User: The target is a predicted cupin-superfamily enzyme from Serpentinimonas maccroryi.

Target sequence: MSEHDLFRFGPLPSGEPELSRPRRDRRIAGLPLRQTWDLLDAPLQGARTFSTGLWRCEVGEWAIAFGPTEREVFTVLEGRCRIRRDDGSHVEAGPGQTIHIPPGFTGSFQVLEAVLKVYVIVE

Starting nanobody, numbered sequentially: EVQLVESGGGLVQAGGSLRLSCAASGFTFSGFNMTWYRQAPGKEREWVAAIKPDGSTYYADSVKGRFTISRDNSKNTVYLQMNSLKPEDTAVYYCNVMEVYAGGSIKLYWGQGTQVTVSS

The two are predicted to dock like this:
């Protein structure tokens, strides 16, 4: 997608995703396959980037750490997930619900029921 | 090198108690959150309890009121006191620490685990 075009996407992904799994040293539970349809990566001022797309993930859990300028907002379209803080407390989201992950966050991403989400990341 | 070594597991009857220990080395123990997880047969590993450097403690709902996490920074050791044990507490118990490096890199370290078996 060109950063200069108006476009619409979702709720279902189309085309070939990038595939990944959580690294072994970040894995807490399961061996979830992650599928990423990264539809736009656009430059912002100060060498930052704006990214948006769709993402699927199987049941599992892995540790996450966000950089000092990294921020994500995502809306769950299918399934259910939790963002767990270092103290074990969490925020949970199911279909239609949105989570914000702030810069510098450390904790885990837990998929309880296979997830489809739309995301926006600035970093 | 970060090392975590759990001990204190065993066989106990329902209603009984056990105290688990996790001896830590290779990092500045007093500055890190320490966490217990467990994994029952055929289930995913699950979070149980955590303790912060300031002594604040947090528990999964399933163990609240029965389990107590504590730490002794002079011995680089975290403990899990498990009271009123139930058969559903049967699991391998793991000690865990999360290291976060500059630039947002993250690494989890796990001990080998200690088996807890609660018979009815």

Expert: All structures and binding effects here are computed predictions, not experimental measurements.

User: What does the first step, Met98Leu, Val100Gln, Ser105Gln and Leu108Asp in CDR3, do?

Expert: It scores far below the parent sequence, with no reliable pose. Binder Leu108 originally lies against target Arg26, Ile28 and Ala63, so aspartate plausibly puts charge where a hydrophobic group belongs, though any of the four mutations could contribute.

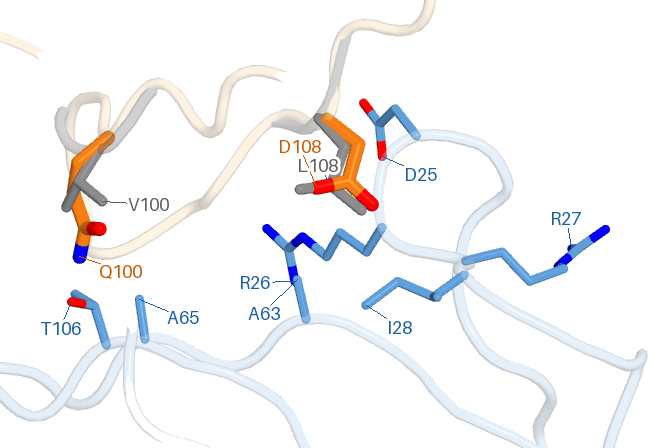
Leu108Asp and Val100Gln on the parent pose near target Ile28 and Thr106, with old side chains gray, new ones orange and the target blue. In every panel, a dashed line is a polar contact in that particular model; the text follows the consensus of the predictions, so the two can differ.

User: What about Ile106Pro in CDR3?

Expert: Predicted affinity is higher, and this becomes the parent sequence. Like isoleucine, proline makes a backbone hydrogen bond to target Arg26 and touches Arg26, Ala63, Ile64 and Ala65. With the contacts unchanged, a stiffer loop is one possible explanation.

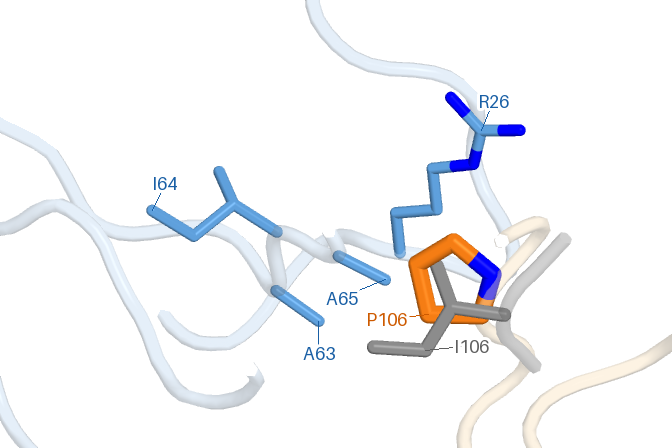
Ile106Pro beside target Arg26 and Ala63 to Ala65.

User: And Tyr58Leu in CDR2, with Ser105Gly, Pro106Arg and Leu108Ile?

Expert: The variant underperforms badly in silico and has no dependable placement. Binder Ser105 and Pro106 both hydrogen-bond to target Arg26 in the parent sequence. Glycine removes the serine hydroxyl and arginine may repel Arg26, but neither effect is isolated.

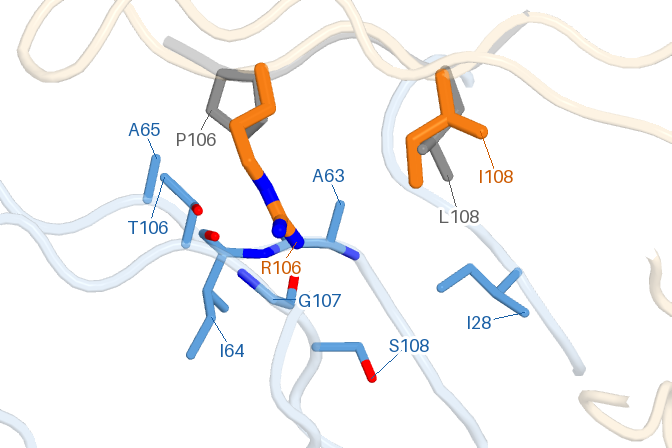
Pro106Arg and Leu108Ile on the parent pose near target Ile28 and Ala65.

User: How does Lys107Thr in CDR3 fare?

Expert: It is inferior by the score. Both residues rest against target Asp25, but threonine lacks the positive charge that may complement this acid.

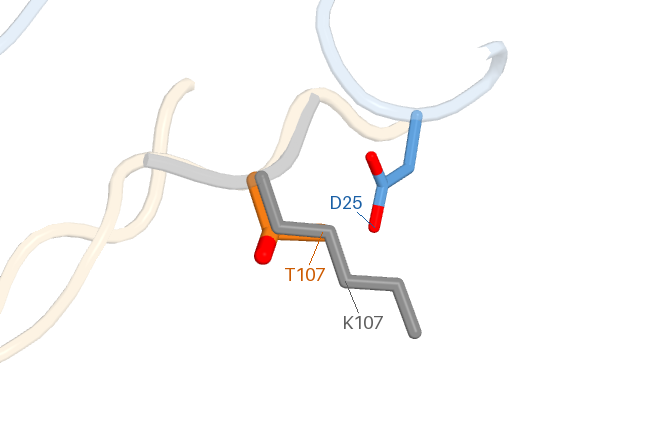
Lys107Thr beside target Asp25.

User: What happens with Lys52Pro in CDR2?

Expert: The modelled interaction gets weaker. Lysine only grazes target Asp87, and proline makes no lasting contact. Losing a charge near the acid, or straining CDR2, could be responsible.

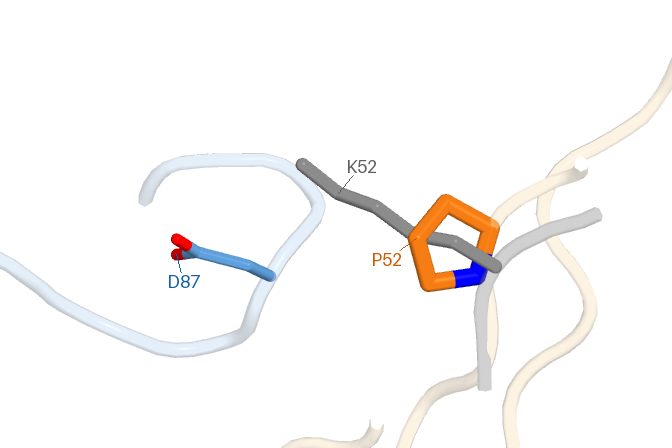
Lys52Pro near target Asp87.

User: And Tyr58Asn, also in CDR2?

Expert: It outperforms the parent sequence in silico and is carried forward. Tyrosine leans on target Asp87, whereas asparagine hydrogen-bonds to its backbone. A small amide seems to suit this exposed loop better than an aromatic ring.

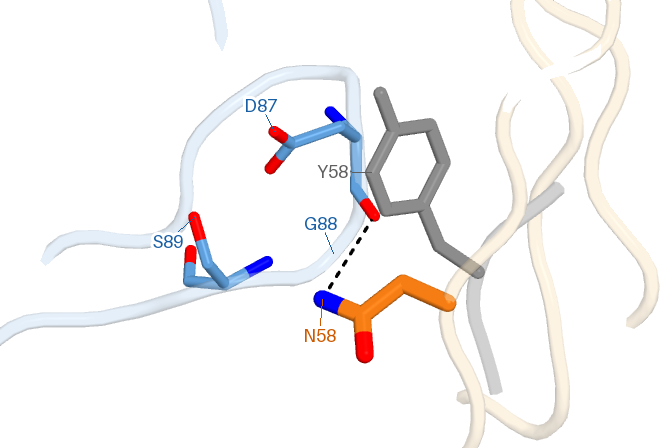
Tyr58Asn beside target Asp87, Gly88 and Ser89.

User: What does Lys107Thr do on this background?

Expert: Predicted affinity is much lower. Contact with target Asp25 again persists, so the lost charge remains a candidate, but the contacts do not explain the larger drop.

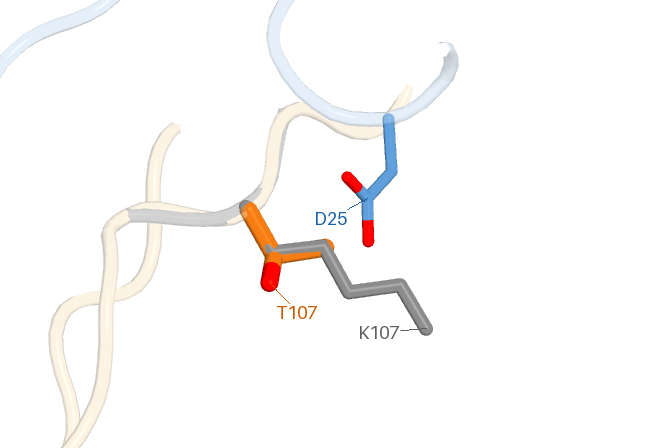
Lys107Thr next to target Asp25.

User: How about Pro106Val?

Expert: It scores well below the parent sequence. Valine keeps the backbone bond to target Arg26 and touches Arg26, Ala63 and Ala65, but loses Ile64. Binder Val100 also leaves target Ala65, suggesting that proline helps shape this version of the loop.

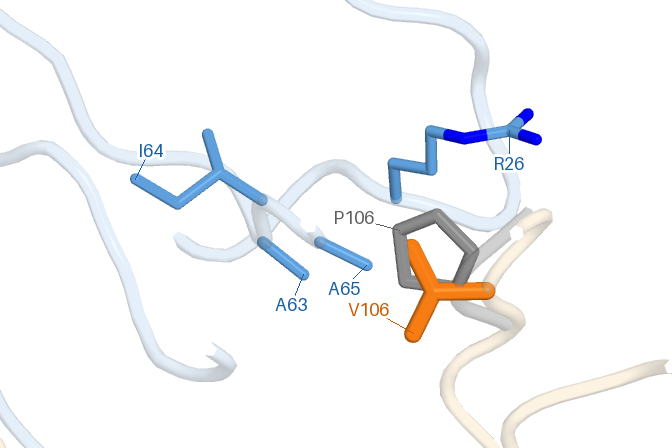
Pro106Val with target Arg26, Ala63, Ile64 and Ala65.

User: What follows from Lys52Val, Asn58Phe, Lys107Tyr and Leu108Thr?

Expert: The modelled interaction gets much weaker, and the nanobody docks differently. Binder Lys52 and Asn58 had held target Asp87 by a salt bridge and a hydrogen bond; their replacements sit near target Ala47. Binder Tyr107 moves from target Asp25 to Arg26 and Ala63 to Ala65, while binder Thr108 pairs with the backbone of Ala65 instead of Asp25. The new contacts apparently do not compensate.

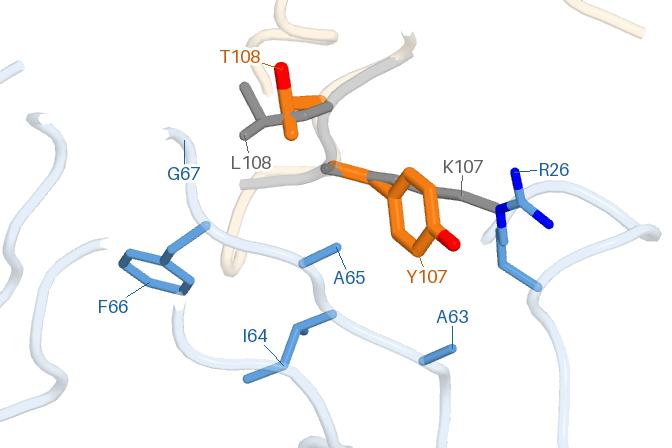
Leu108Thr and Lys107Tyr, with the old binder laid onto the new pose, near target Arg26, Ala65 and Gly67.

User: And Asn33Ser in CDR1, with Asn58Arg, Ser105Tyr and Pro106Glu?

Expert: The combination is far inferior by the score and yields no trustworthy pose. It replaces both the amide bonded to target Asp87 and the proline nestled against target Ala63 to Ala65. Either change might matter, as might the other two.

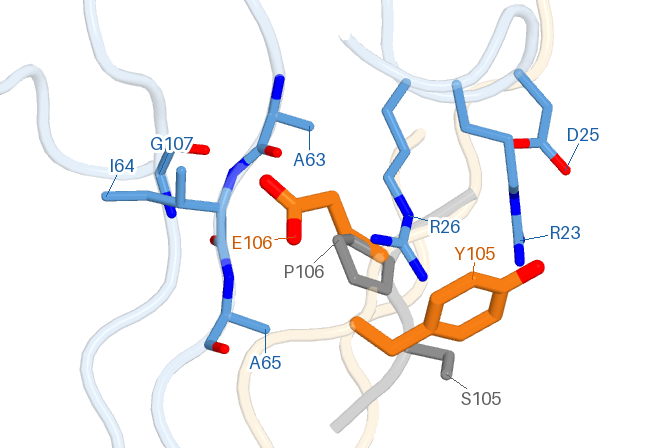
Pro106Glu and Ser105Tyr on the parent pose near target Arg23, Arg26 and Ala65.

User: What does Ala102Pro in CDR3 do?

Expert: It scores about level with the parent sequence, which stays in place. Neither residue has a steady contact with the target, consistent with a tolerant spot in the loop.

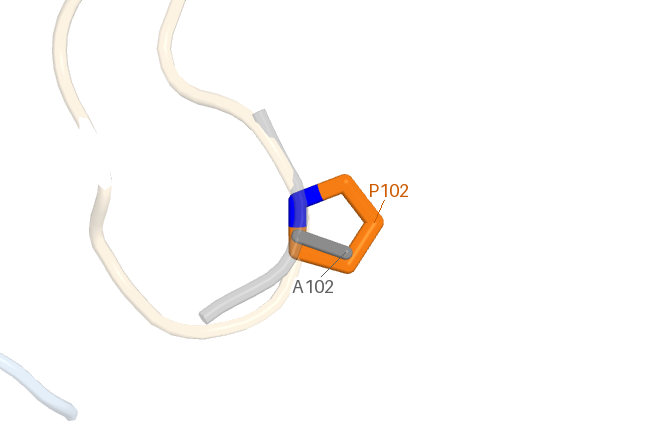
Ala102Pro, with no target residue close enough to draw.

User: What about Glu99Leu, Gly103Lys, Ser105Glu and Pro106Val, all in CDR3?

Expert: Predicted affinity is higher, and all four enter the parent sequence. Where serine only brushed target Arg26, binder Glu105 forms salt bridges with Arg23 and Arg26. Binder Val106 bonds to both arginines through its backbone and, of proline's packing, keeps only target Ala65. Binder Lys103 newly reaches target Pro68, while position 99 still makes no steady contact.

Binder Asn33 and Gly104 also gain hydrogen bonds, to target Asp86 and Arg26 respectively, although binder Ala50 and Val100 lose packing. No single mutation can take the credit, but since Pro106Val alone scored poorly, its effect evidently depends on its neighbours.

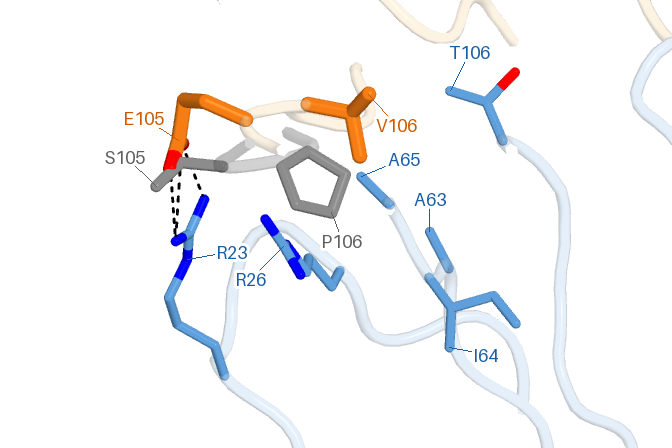
Pro106Val and Ser105Glu beside target Arg23, Arg26 and Ala65.

User: How do Asn33Ala, Ala50Leu in CDR2, Lys103Thr and Gly104Leu fare?

Expert: They underperform heavily in silico. Binder Ala33 loses the bond to target Asp86, and binder Thr103 leaves target Pro68. Binder Leu104 trades its backbone bond to target Arg26 for packing on Gly67 and Pro68. Binder Leu50 presses against target Asp87, whose salt bridge to binder Lys52 disappears. Added hydrophobic contact seems a poor exchange for these polar links.

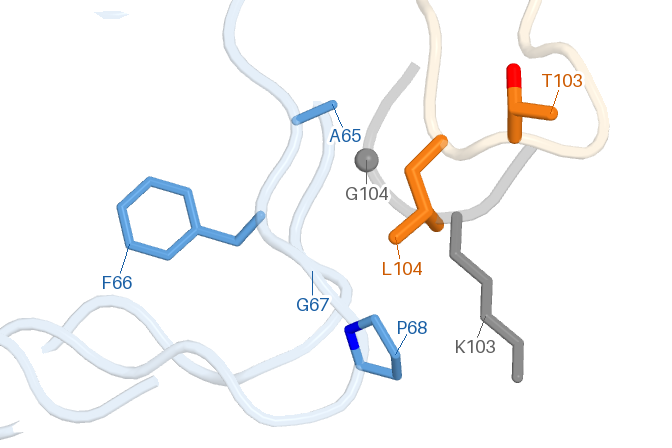
Gly104Leu and Lys103Thr near target Gly67 and Pro68.

User: And Asn33Gly, Asn58Asp, Met98Pro and Glu105Lys?

Expert: This variant scores far below the parent sequence, and its placement is uncertain. Binder Lys105 would face target Arg23 and Arg26, and binder Asp58 would approach target Asp87. Like charges could repel at both sites, though the other mutations may also contribute.

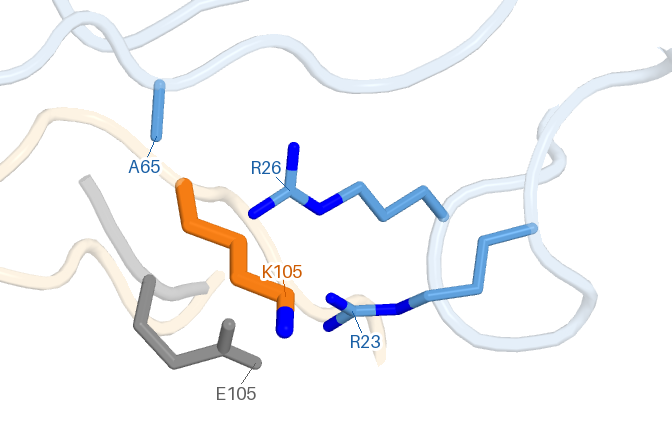
Glu105Lys on the parent pose near target Arg23 and Arg26.

User: What does Glu105Val do alone?

Expert: Predicted affinity is sharply lower. Both salt bridges vanish, and valine only skims target Arg26 and Ala65. Binder Val106 also loses its bond to target Arg23, and binder Met98 leaves target Gly107. This supports the carboxylate as an anchor for the loop.

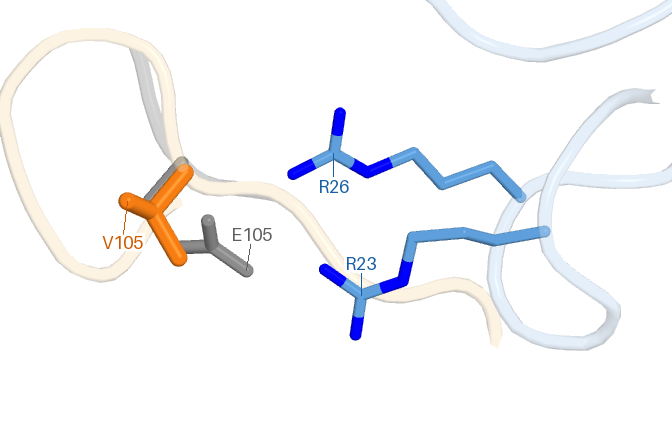
Glu105Val beside target Arg23 and Arg26.

User: And Val106Gln?

Expert: The modelled interaction gets much weaker. Glutamine keeps the backbone bond to target Arg26, packs more widely and hydrogen-bonds to the backbone of target Ala63. However, the bond to target Arg23 goes, as do the contacts of binder Met98 and Lys103. The longer side chain may displace the loop.

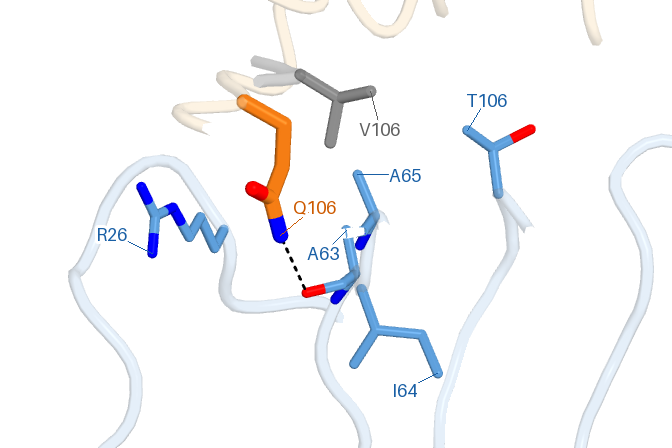
Val106Gln among target Arg26, Ala63, Ile64 and Ala65.

User: What about Asn33Ala, Gly104Ala, Glu105Asn and Leu108Tyr?

Expert: The variant is greatly inferior by the score, with no credible pose. It removes the side chain bonded to target Asp86 and the charge facing the target arginines, and may crowd target Ile28 with tyrosine. These effects cannot be separated.

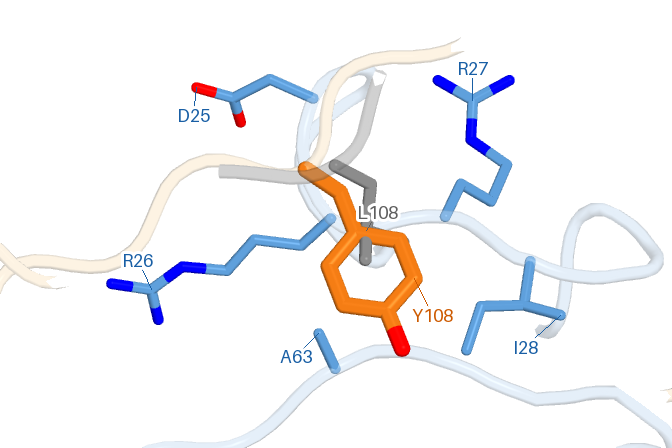
Leu108Tyr on the parent pose near target Asp25, Arg26, Ile28 and Ala63.

User: Which design is best overall?

Expert: The one carrying Tyr58Asn, Glu99Leu, Gly103Lys, Ser105Glu and Ile106Val relative to the start. It scores far above the starting nanobody, and its interface is predicted with confidence.

Final sequence: EVQLVESGGGLVQAGGSLRLSCAASGFTFSGFNMTWYRQAPGKEREWVAAIKPDGSTNYADSVKGRFTISRDNSKNTVYLQMNSLKPEDTAVYYCNVMLVYAKGEVKLYWGQGTQVTVSS

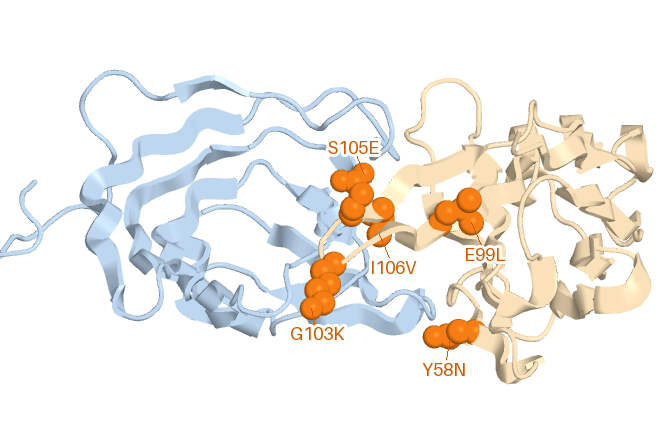
The final complex, with the target pale blue, the binder pale orange and side chains differing from the start as orange spheres.

User: What does this target want from a binder?

Expert: The predictions favor matching its charges. Target Arg23 and Arg26 call for an acid at binder position 105, supported by backbone bonds from Gly104 and Val106. Position 106 suits a compact nonpolar residue: proline in the earlier loop, valine in the remodelled one. Target Asp25 favors binder Lys107, while the target's Asp86 and Asp87 loop pairs with binder Lys52 and the small amides Asn33 and Asn58.

Target Ile28 provides a hydrophobic patch for binder Leu108 and framework Tyr37 and Trp110. Leu108 also pairs with the backbone of target Asp25, although it is never mutated alone. Framework Glu44 and Trp47 add contacts at target Gly30 and at Arg84 and Gly88, respectively.

The predictions disfavor removing the charges at binder positions 52, 105 and 107, or placing a long polar side chain at 106. Like charges across the interface and extra bulk that costs hydrogen bonds also look unfavorable, though that evidence comes from combined mutations.